Nanobody binding to a Verrucomicrobiota ATP-binding protein

A phenylalanine on a loop, just beyond a helix bearing a tyrosine, is the landmark of this site on an ATP-binding protein from Verrucomicrobiota. The structures and outcomes described here all come from computation, and none was measured in a laboratory.

Target sequence: MAATAAYTIQGTLPELSRVAALMTSFLEEQETPPAAVFAANLALEEIVTNTIKYGLFPEVHPGISITVHALADQVELVIEDEAAAFDPFAMETPDTSIPLAERQVGGLGIHLIRNMLDTFSYERSGKRNIIRLTKRFS

Starting nanobody: QVQLVESGGALVQPGGSLRLSCAASGFISSSGQLRWYRQAPGKEREWVAGMVIQSGETSYEDSVKGRFTISRDDARNTVYLQMNSLKPEDTAVYYCNVLQYNDYWGQGTQVTVSS

The two are predicted to dock like this:
């Protein structure tokens, strides 16, 4: 049996904070294990922050759609927008002209997603960016 | 570390054209954006044009759409702003900006559109 929550937000950091809290409440109501709730929250925060920073132009706040599937053995997160094509998982090559600590902070976020999530993917379909992530538990 | 130096600002007549250049020294990440901003006297700095580096997709502030074009030359590590059909309200200091893990700015170049 699956439960689903869906949200549409403006691409702004205050809206991200609001939806992150809603997703956490939804997953807790579904009795999702705390580690999976944490992983979903981290992924949501990092992916959407990167979309806002690097995929959106200033003063343009297109909608971002977030769908959360609470399944018996995993959480699936689907994040979609119609912003410019931007694959956050291709951010593996840091700017070597900056201090290592600063590079690790930016690259660390995507690195943590790769290590904490079981699957993650990016697809560009027409004008839509689609990011899918899963965290298995059990 | 990235350093940016703008050039090409000038006095031009209304209806004229001008190309601004922004020479970058240092590595520009494929994960960031290239941007142009401008600041007219007594006004706040405003975004003019941007490019997502990864995809090459561009966008423009409404008042410059169809007149301005952002582009880059990877071989020269240089960002351009082609400005056509210039108007007196385009008079401003134009700033090049590279957004990546750190946010880098040039010192600006003056564009004056006056008859």
């Amino acid at each position: 049996m699956a439960a689903t929550a869906a949200y549409t937000i403006q691409g702004t950091l205050p809206e991200l904070s609001r939806v992150a809290a809603l997703m956490t409440s939804f997953l807790e109501e579904q009795e999702t294990p705390p580690a999976a709730v944490f992983a979903a929250n981290l992924a949501l925060e990092e992916i959407v922050t990167n979309t806002i920073k690097y995929g959106l132009f200033p003063e343009v706040h297109p909608g971002i759609s977030i769908t959360v599937h609470a399944l018996a053995d995993q959480v699936e997160l689907v994040i979609e927008d119609e912003a410019a094509a931007f694959d956050p998982f291709a951010m593996e090559t840091p700017d070597t002209s900056i201090p290592l600590a600063e590079r690790q902070v930016g690259g660390l976020g995507i690195h943590l997603i790769r290590n904490m999530l079981d699957t993650f993917s990016y697809e560009r379909s027409g004008k839509r960016n689609i990011i899918r992530l899963t965290k298995r538990f059990s | 570390q990235v350093q940016l130096v703008e050039s090409g600002g000038a006095l031009v007549q209304p209806g004229g054209s001008l190309r601004l250049s922004c020479a970058a020294s240092g590595f520009i990440s494929s994960s960031g954006q290239l941007r142009w901003y401008r600041q007219a006297p007594g006004k706040e700095r405003e975004w003019v044009a941007g490019m997502v580096i990864q995809s090459g997709e561009t966008s423009y502030e409404d008042s410059v759409k169809g007149r301005f074009t952002i582009s880059r030359d990877d071989a020269r590590n240089t960002v351009y702003l082609q400005m056509n059909s210039l108007k007196p309200e385009d008079t401003a200091v134009y700033y090049c900006n590279v957004l990546q893990y750190n946010d880098y700015w040039g010192q600006g170049t003056q564009v004056t559109v006056s008859s």

Residues are numbered sequentially along each chain, without an antibody numbering scheme. At the start, the target's Phe57 lies against the binder's Gln33, Trp47, Val52 and Ser59. The binder's CDR2 meets the target's Ala84 to Asp87, while CDR3 reaches Tyr54, Pro94 and Ile98. Each mutant is made from the running best and compared with it.

Y104P, in CDR3, is predicted to be severely damaging. The binder's Tyr104 has no stable contact with the target, yet the mutant has no reliable binding pose. Proline removes a backbone NH and restricts the chain, so it may distort the base of the loop.

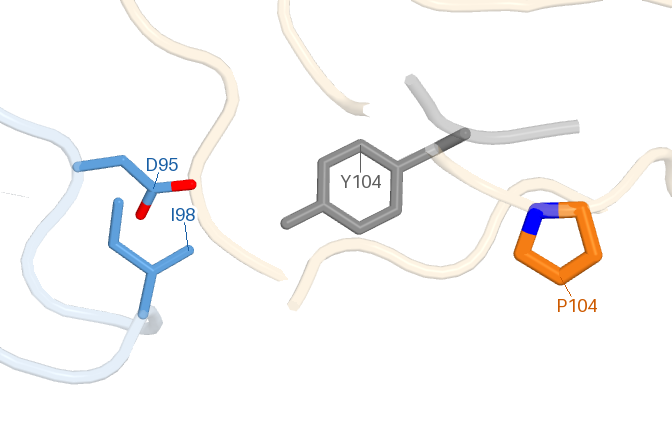
Y104P overlaid on the earlier pose near the target's Asp95 and Ile98, with the old side chain gray, the new one orange and target residues blue. Only one of the repeated predictions is pictured each time, with dashes for its possible hydrogen bonds; the discussion ignores those that don't recur across predictions.

Q54L, in CDR2, is predicted to diminish binding sharply. The binder's Gln54 rests against the target's Phe86 and Asp87 and hydrogen-bonds to the Asp87 backbone. With leucine, no convincing complex emerges. Its side chain is similar in size but cannot form that bond, which suggests that this spot needs a polar tip.

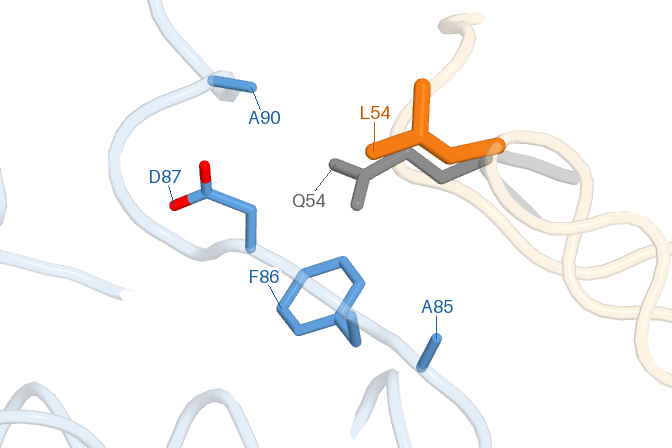
Q54L overlaid on the earlier pose, beside the target's Ala85, Phe86, Asp87 and Ala90.

With F27L in CDR1 and Q100S in CDR3, predicted binding is improved. The binder's Phe27 only grazes the target's Asp95, and leucine makes no lasting contact. Ser100 keeps the hydrogen bond that Gln100 makes to the target's Tyr54, since it comes from the binder's backbone. These contacts do not explain the gain, and neither edit can be credited alone. Both are carried forward in the new running best.

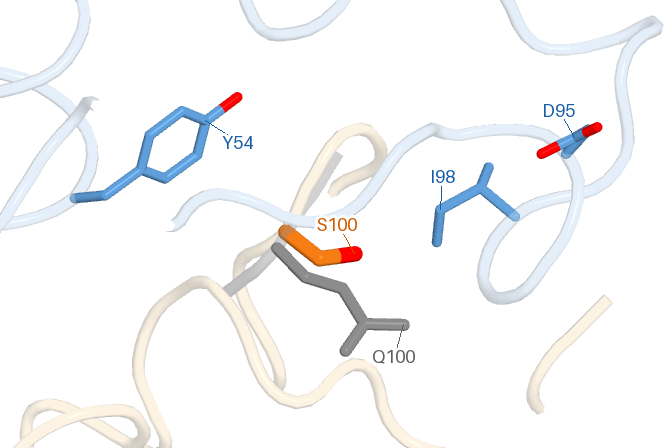
Q100S with the target's Tyr54, Asp95 and Ile98.

The CDR2 pair S55D and S59G is predicted to be highly damaging. The binder's Asp55 preserves serine's packing and hydrogen bond with the target's Ala85, but Gly59 almost loses touch with Phe57. Farther off, the binder's Ser30 and Ser31 lose their hydrogen bonds to the target's Glu92, although Tyr101 gains contact with Gly106. Thinner packing around Phe57 or the added negative charge could be responsible.

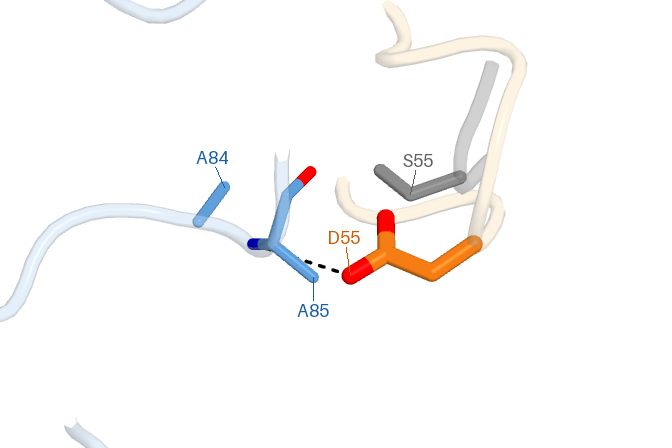
S55D beside the target's Ala84 and Ala85.

Y101S, in CDR3, reduces predicted binding. In the running best, the binder's Tyr101 lies against the target's Met91, Pro94 and Gly107 and hydrogen-bonds to the Glu92 backbone. Serine merely brushes Tyr54, and some of CDR1's bonds to Glu92 also disappear. Serine keeps a hydroxyl but apparently lacks the reach and ring surface to fill this space.

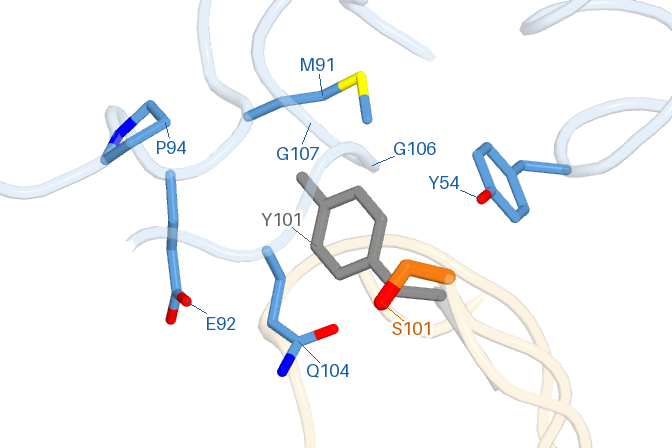
Y101S among the target's Tyr54, Met91, Glu92, Pro94, Gln104, Gly106 and Gly107.

Combining G32V in CDR1 with S55M in CDR2 is predicted to diminish binding greatly, leaving no dependable pose. The binder's Gly32 sits just within reach of the target's Tyr54, where a branched side chain may not fit. Methionine, meanwhile, cannot reproduce Ser55's hydrogen bond to the target's Ala85 backbone. Either change could account for the loss.

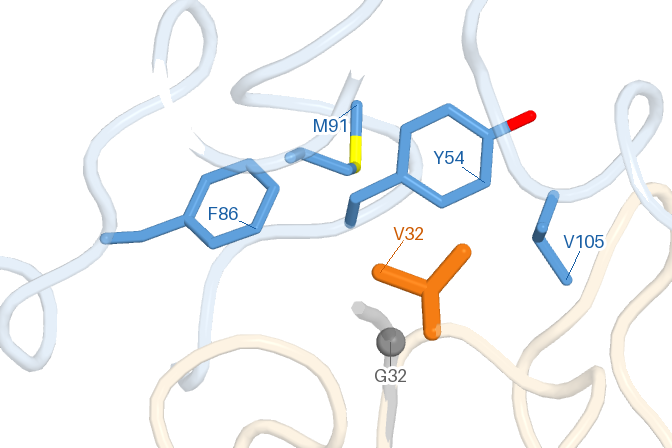
G32V near the target's Tyr54, Phe86, Met91 and Val105.

For S31Y in CDR1 with Y101G in CDR3, predicted binding is reduced. The binder's new Tyr31 gives up serine's bond to the target's Glu92 backbone, but contacts Tyr54, Met91 and Gln104 and hydrogen-bonds to Gln104. Gly101 offers only a backbone bond to Tyr54 in place of the ring's broad packing, and the binder's Ser30 lets go of Glu92. A tyrosine supplied by CDR1 does not seem to replace the one taken from CDR3.

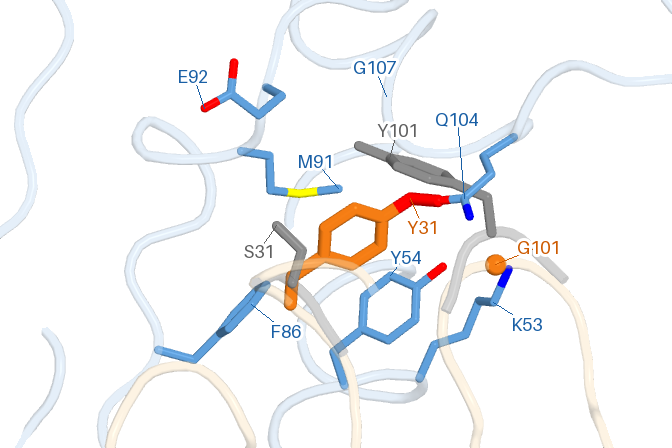
S31Y and Y101G with the target's Tyr54, Met91, Glu92, Gln104 and Gly107.

R35N, at the end of CDR1, brings a large reduction in predicted binding. The binder's Arg35 leans on the target's Pro58, next to Phe57, whereas the asparagine mutant has no well-defined pose. The shorter, neutral side chain probably cannot span the gap to this loop.

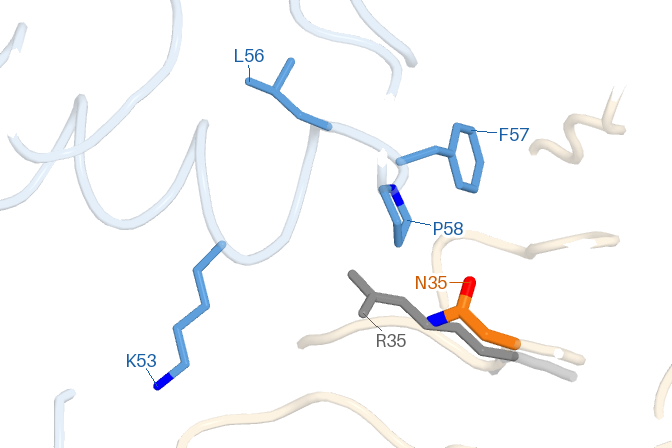
R35N beside the target's Lys53, Leu56, Phe57 and Pro58.

L27W in CDR1 together with Y104A in CDR3 is predicted to be damaging. The binder's Trp27 gains packing against the target's Glu92, which leucine lacks, and position 104 has no persistent target contact before or after. The contacts leave the loss unexplained, though either edit might alter how the binder supports its own loops.

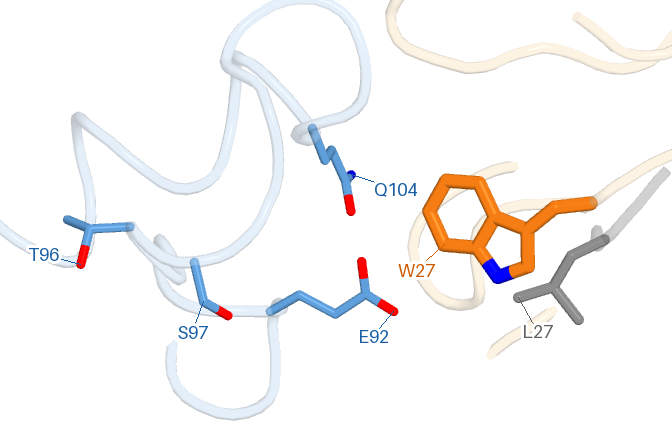
L27W near the target's Glu92, Thr96, Ser97 and Gln104.

S31G, in CDR1, is predicted to boost binding. The binder's Ser31 bond to the target's Glu92 backbone goes, and glycine only skims Met91. Around it, however, the binder's Ser30 now pairs backbone to backbone with Glu92, Gln1 bonds to Asp95, and Arg35 bonds to the Leu56 backbone. The binder's Ser55 and Glu57 lose their bonds to Ala85. Glycine's flexibility may let CDR1 settle better against the target, outweighing those losses. This mutant becomes the running best.

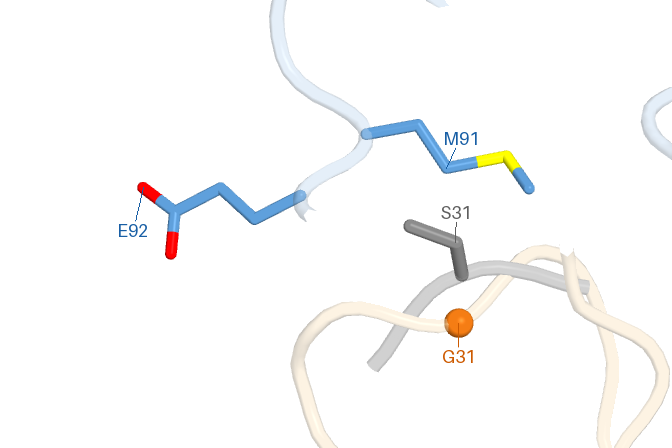
S31G beside the target's Met91 and Glu92.

N102G, in CDR3, is predicted to diminish binding markedly. The binder's Asn102 rests on the target's Arg103, while glycine makes only glancing contact with Gln104. The bonds to Ala85 return and the binder's Tyr101 bonds to Glu92, but the bonds just gained by Gln1, Ser30 and Arg35 vanish. Asparagine may steady CDR3 in a way that matters across the interface.

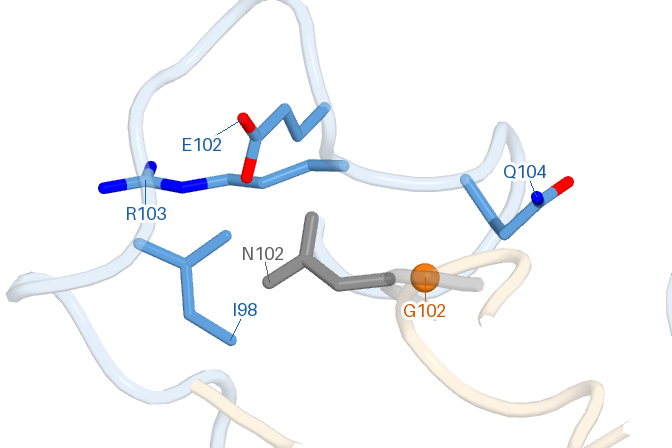
N102G with the target's Ile98, Glu102, Arg103 and Gln104.

G32S, in CDR1, is predicted to be very damaging. The binder's Gly32 lightly touches the target's Tyr54, Phe86 and Met91, and with serine no credible pose is found. Taken with the earlier valine mutant, this suggests that there is no room for a side chain, or that the loop needs a backbone shape that glycine most easily adopts.

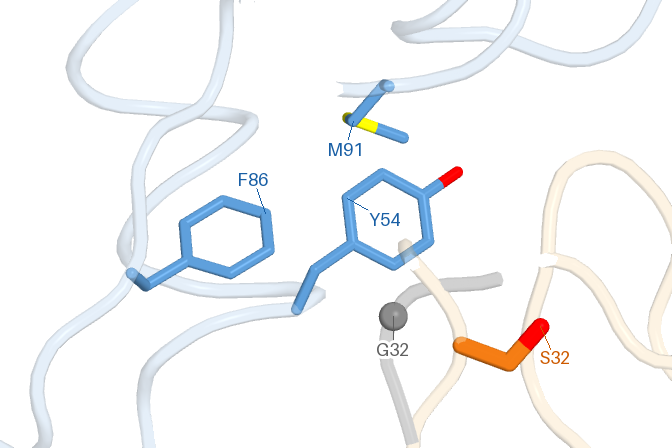
G32S among the target's Tyr54, Phe86 and Met91.

When Y101R and N102G are made together in CDR3, predicted binding is greatly reduced. The binder's Tyr101 by now packs against the target's Tyr54, Met91, Glu92, Gly106 and Gly107, and arginine trades all of this for Gln104. Gly102 loses hold of the target, and the nanobody shifts position. Since N102G alone is already very costly, arginine's share is uncertain.

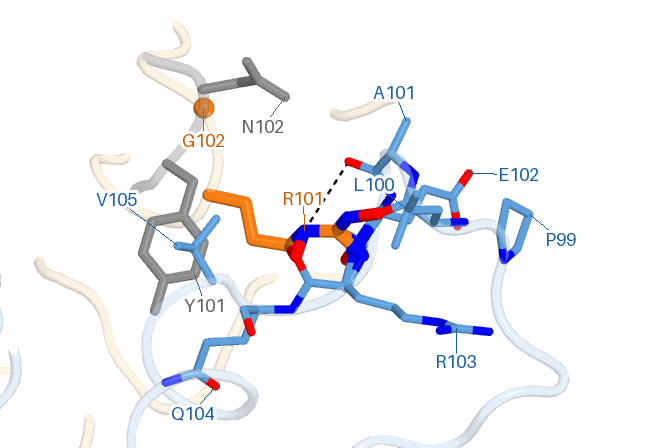
Y101R and N102G, with the earlier binder overlaid on the new pose, near the target's Pro99 to Val105.

L27R in CDR1 with Y101L in CDR3 is predicted to diminish binding. The binder's Leu27 just reaches the target's Pro94, whereas Arg27 forms a salt bridge with Glu92. Leu101 stays near most of tyrosine's partners but touches them only lightly. The binder's Ser30 loses its packing and backbone pairing with Glu92, although CDR2 regains its bonds to Ala85. A flat ring probably suits this glycine-lined surface better than a branched chain, though the two edits are not separated.

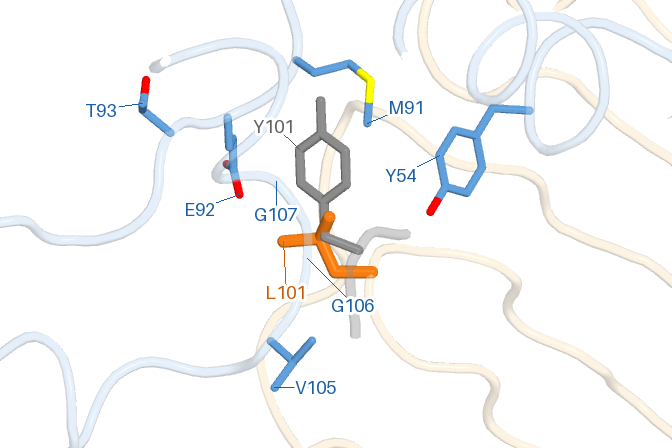
Y101L among the target's Tyr54, Met91, Glu92, Gly106 and Gly107.

S55K in CDR2 with Y104W in CDR3 causes a steep fall in predicted binding. In the running best, the binder's Ser55 sits against the target's Ala85 and its Tyr104 against Pro94. The mutant has no trustworthy pose. Both replacements are bulkier and could crowd these contacts, and lysine also adds a charge.

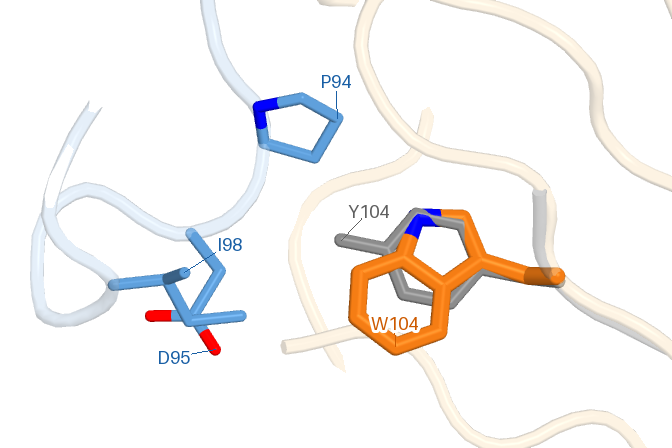
Y104W overlaid on the earlier pose near the target's Pro94, Asp95 and Ile98.

The best design overall carries F27L, S31G and Q100S. Its predicted binding is much improved over the start, with moderate confidence in the modelled interface.

Best design: QVQLVESGGALVQPGGSLRLSCAASGLISSGGQLRWYRQAPGKEREWVAGMVIQSGETSYEDSVKGRFTISRDDARNTVYLQMNSLKPEDTAVYYCNVLSYNDYWGQGTQVTVSS

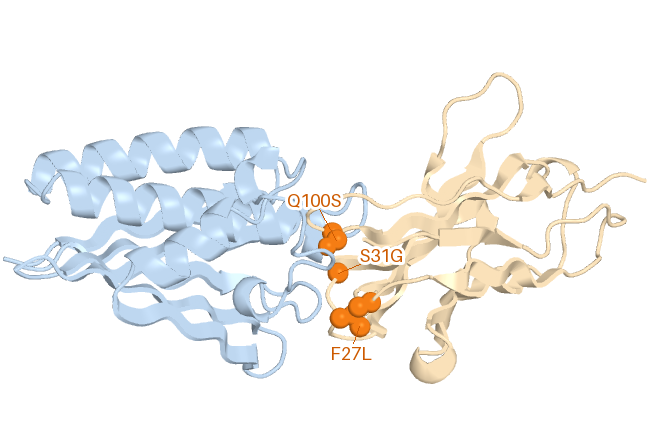
The whole final complex, with the target pale blue, the binder pale orange and side chains that differ from the start as orange spheres.

The predictions favor a binder that encloses the target's Phe57 and Pro58 with Gln33, Arg35, Trp47, Val52 and Ser59, keeping a long side chain at 35. They favor polar groups that meet exposed target backbone, as the binder's Gln33 does at Tyr54 and Leu56, Gln54 at Asp87, and Ser30 at Glu92. In CDR3, they prefer Tyr101 spread across the target's Tyr54, Met91, Gly106 and Gly107, with Asn102 against Arg103. Glycine is preferred at binder positions 31 and 32. Leu27 and Ser100 are supported only as a pair, and the case for Ser55, Ser59 and retaining tyrosine at 104 rests largely on combined edits.

The changes to avoid are a side chain at binder position 32, leucine at 54, glycine at 102, proline at 104 and loss of the ring at 101. New contacts from large CDR1 side chains do not offset the accompanying edits in any mutant tried, so the predictions favor preserving the fit of the loops over simply adding contacts.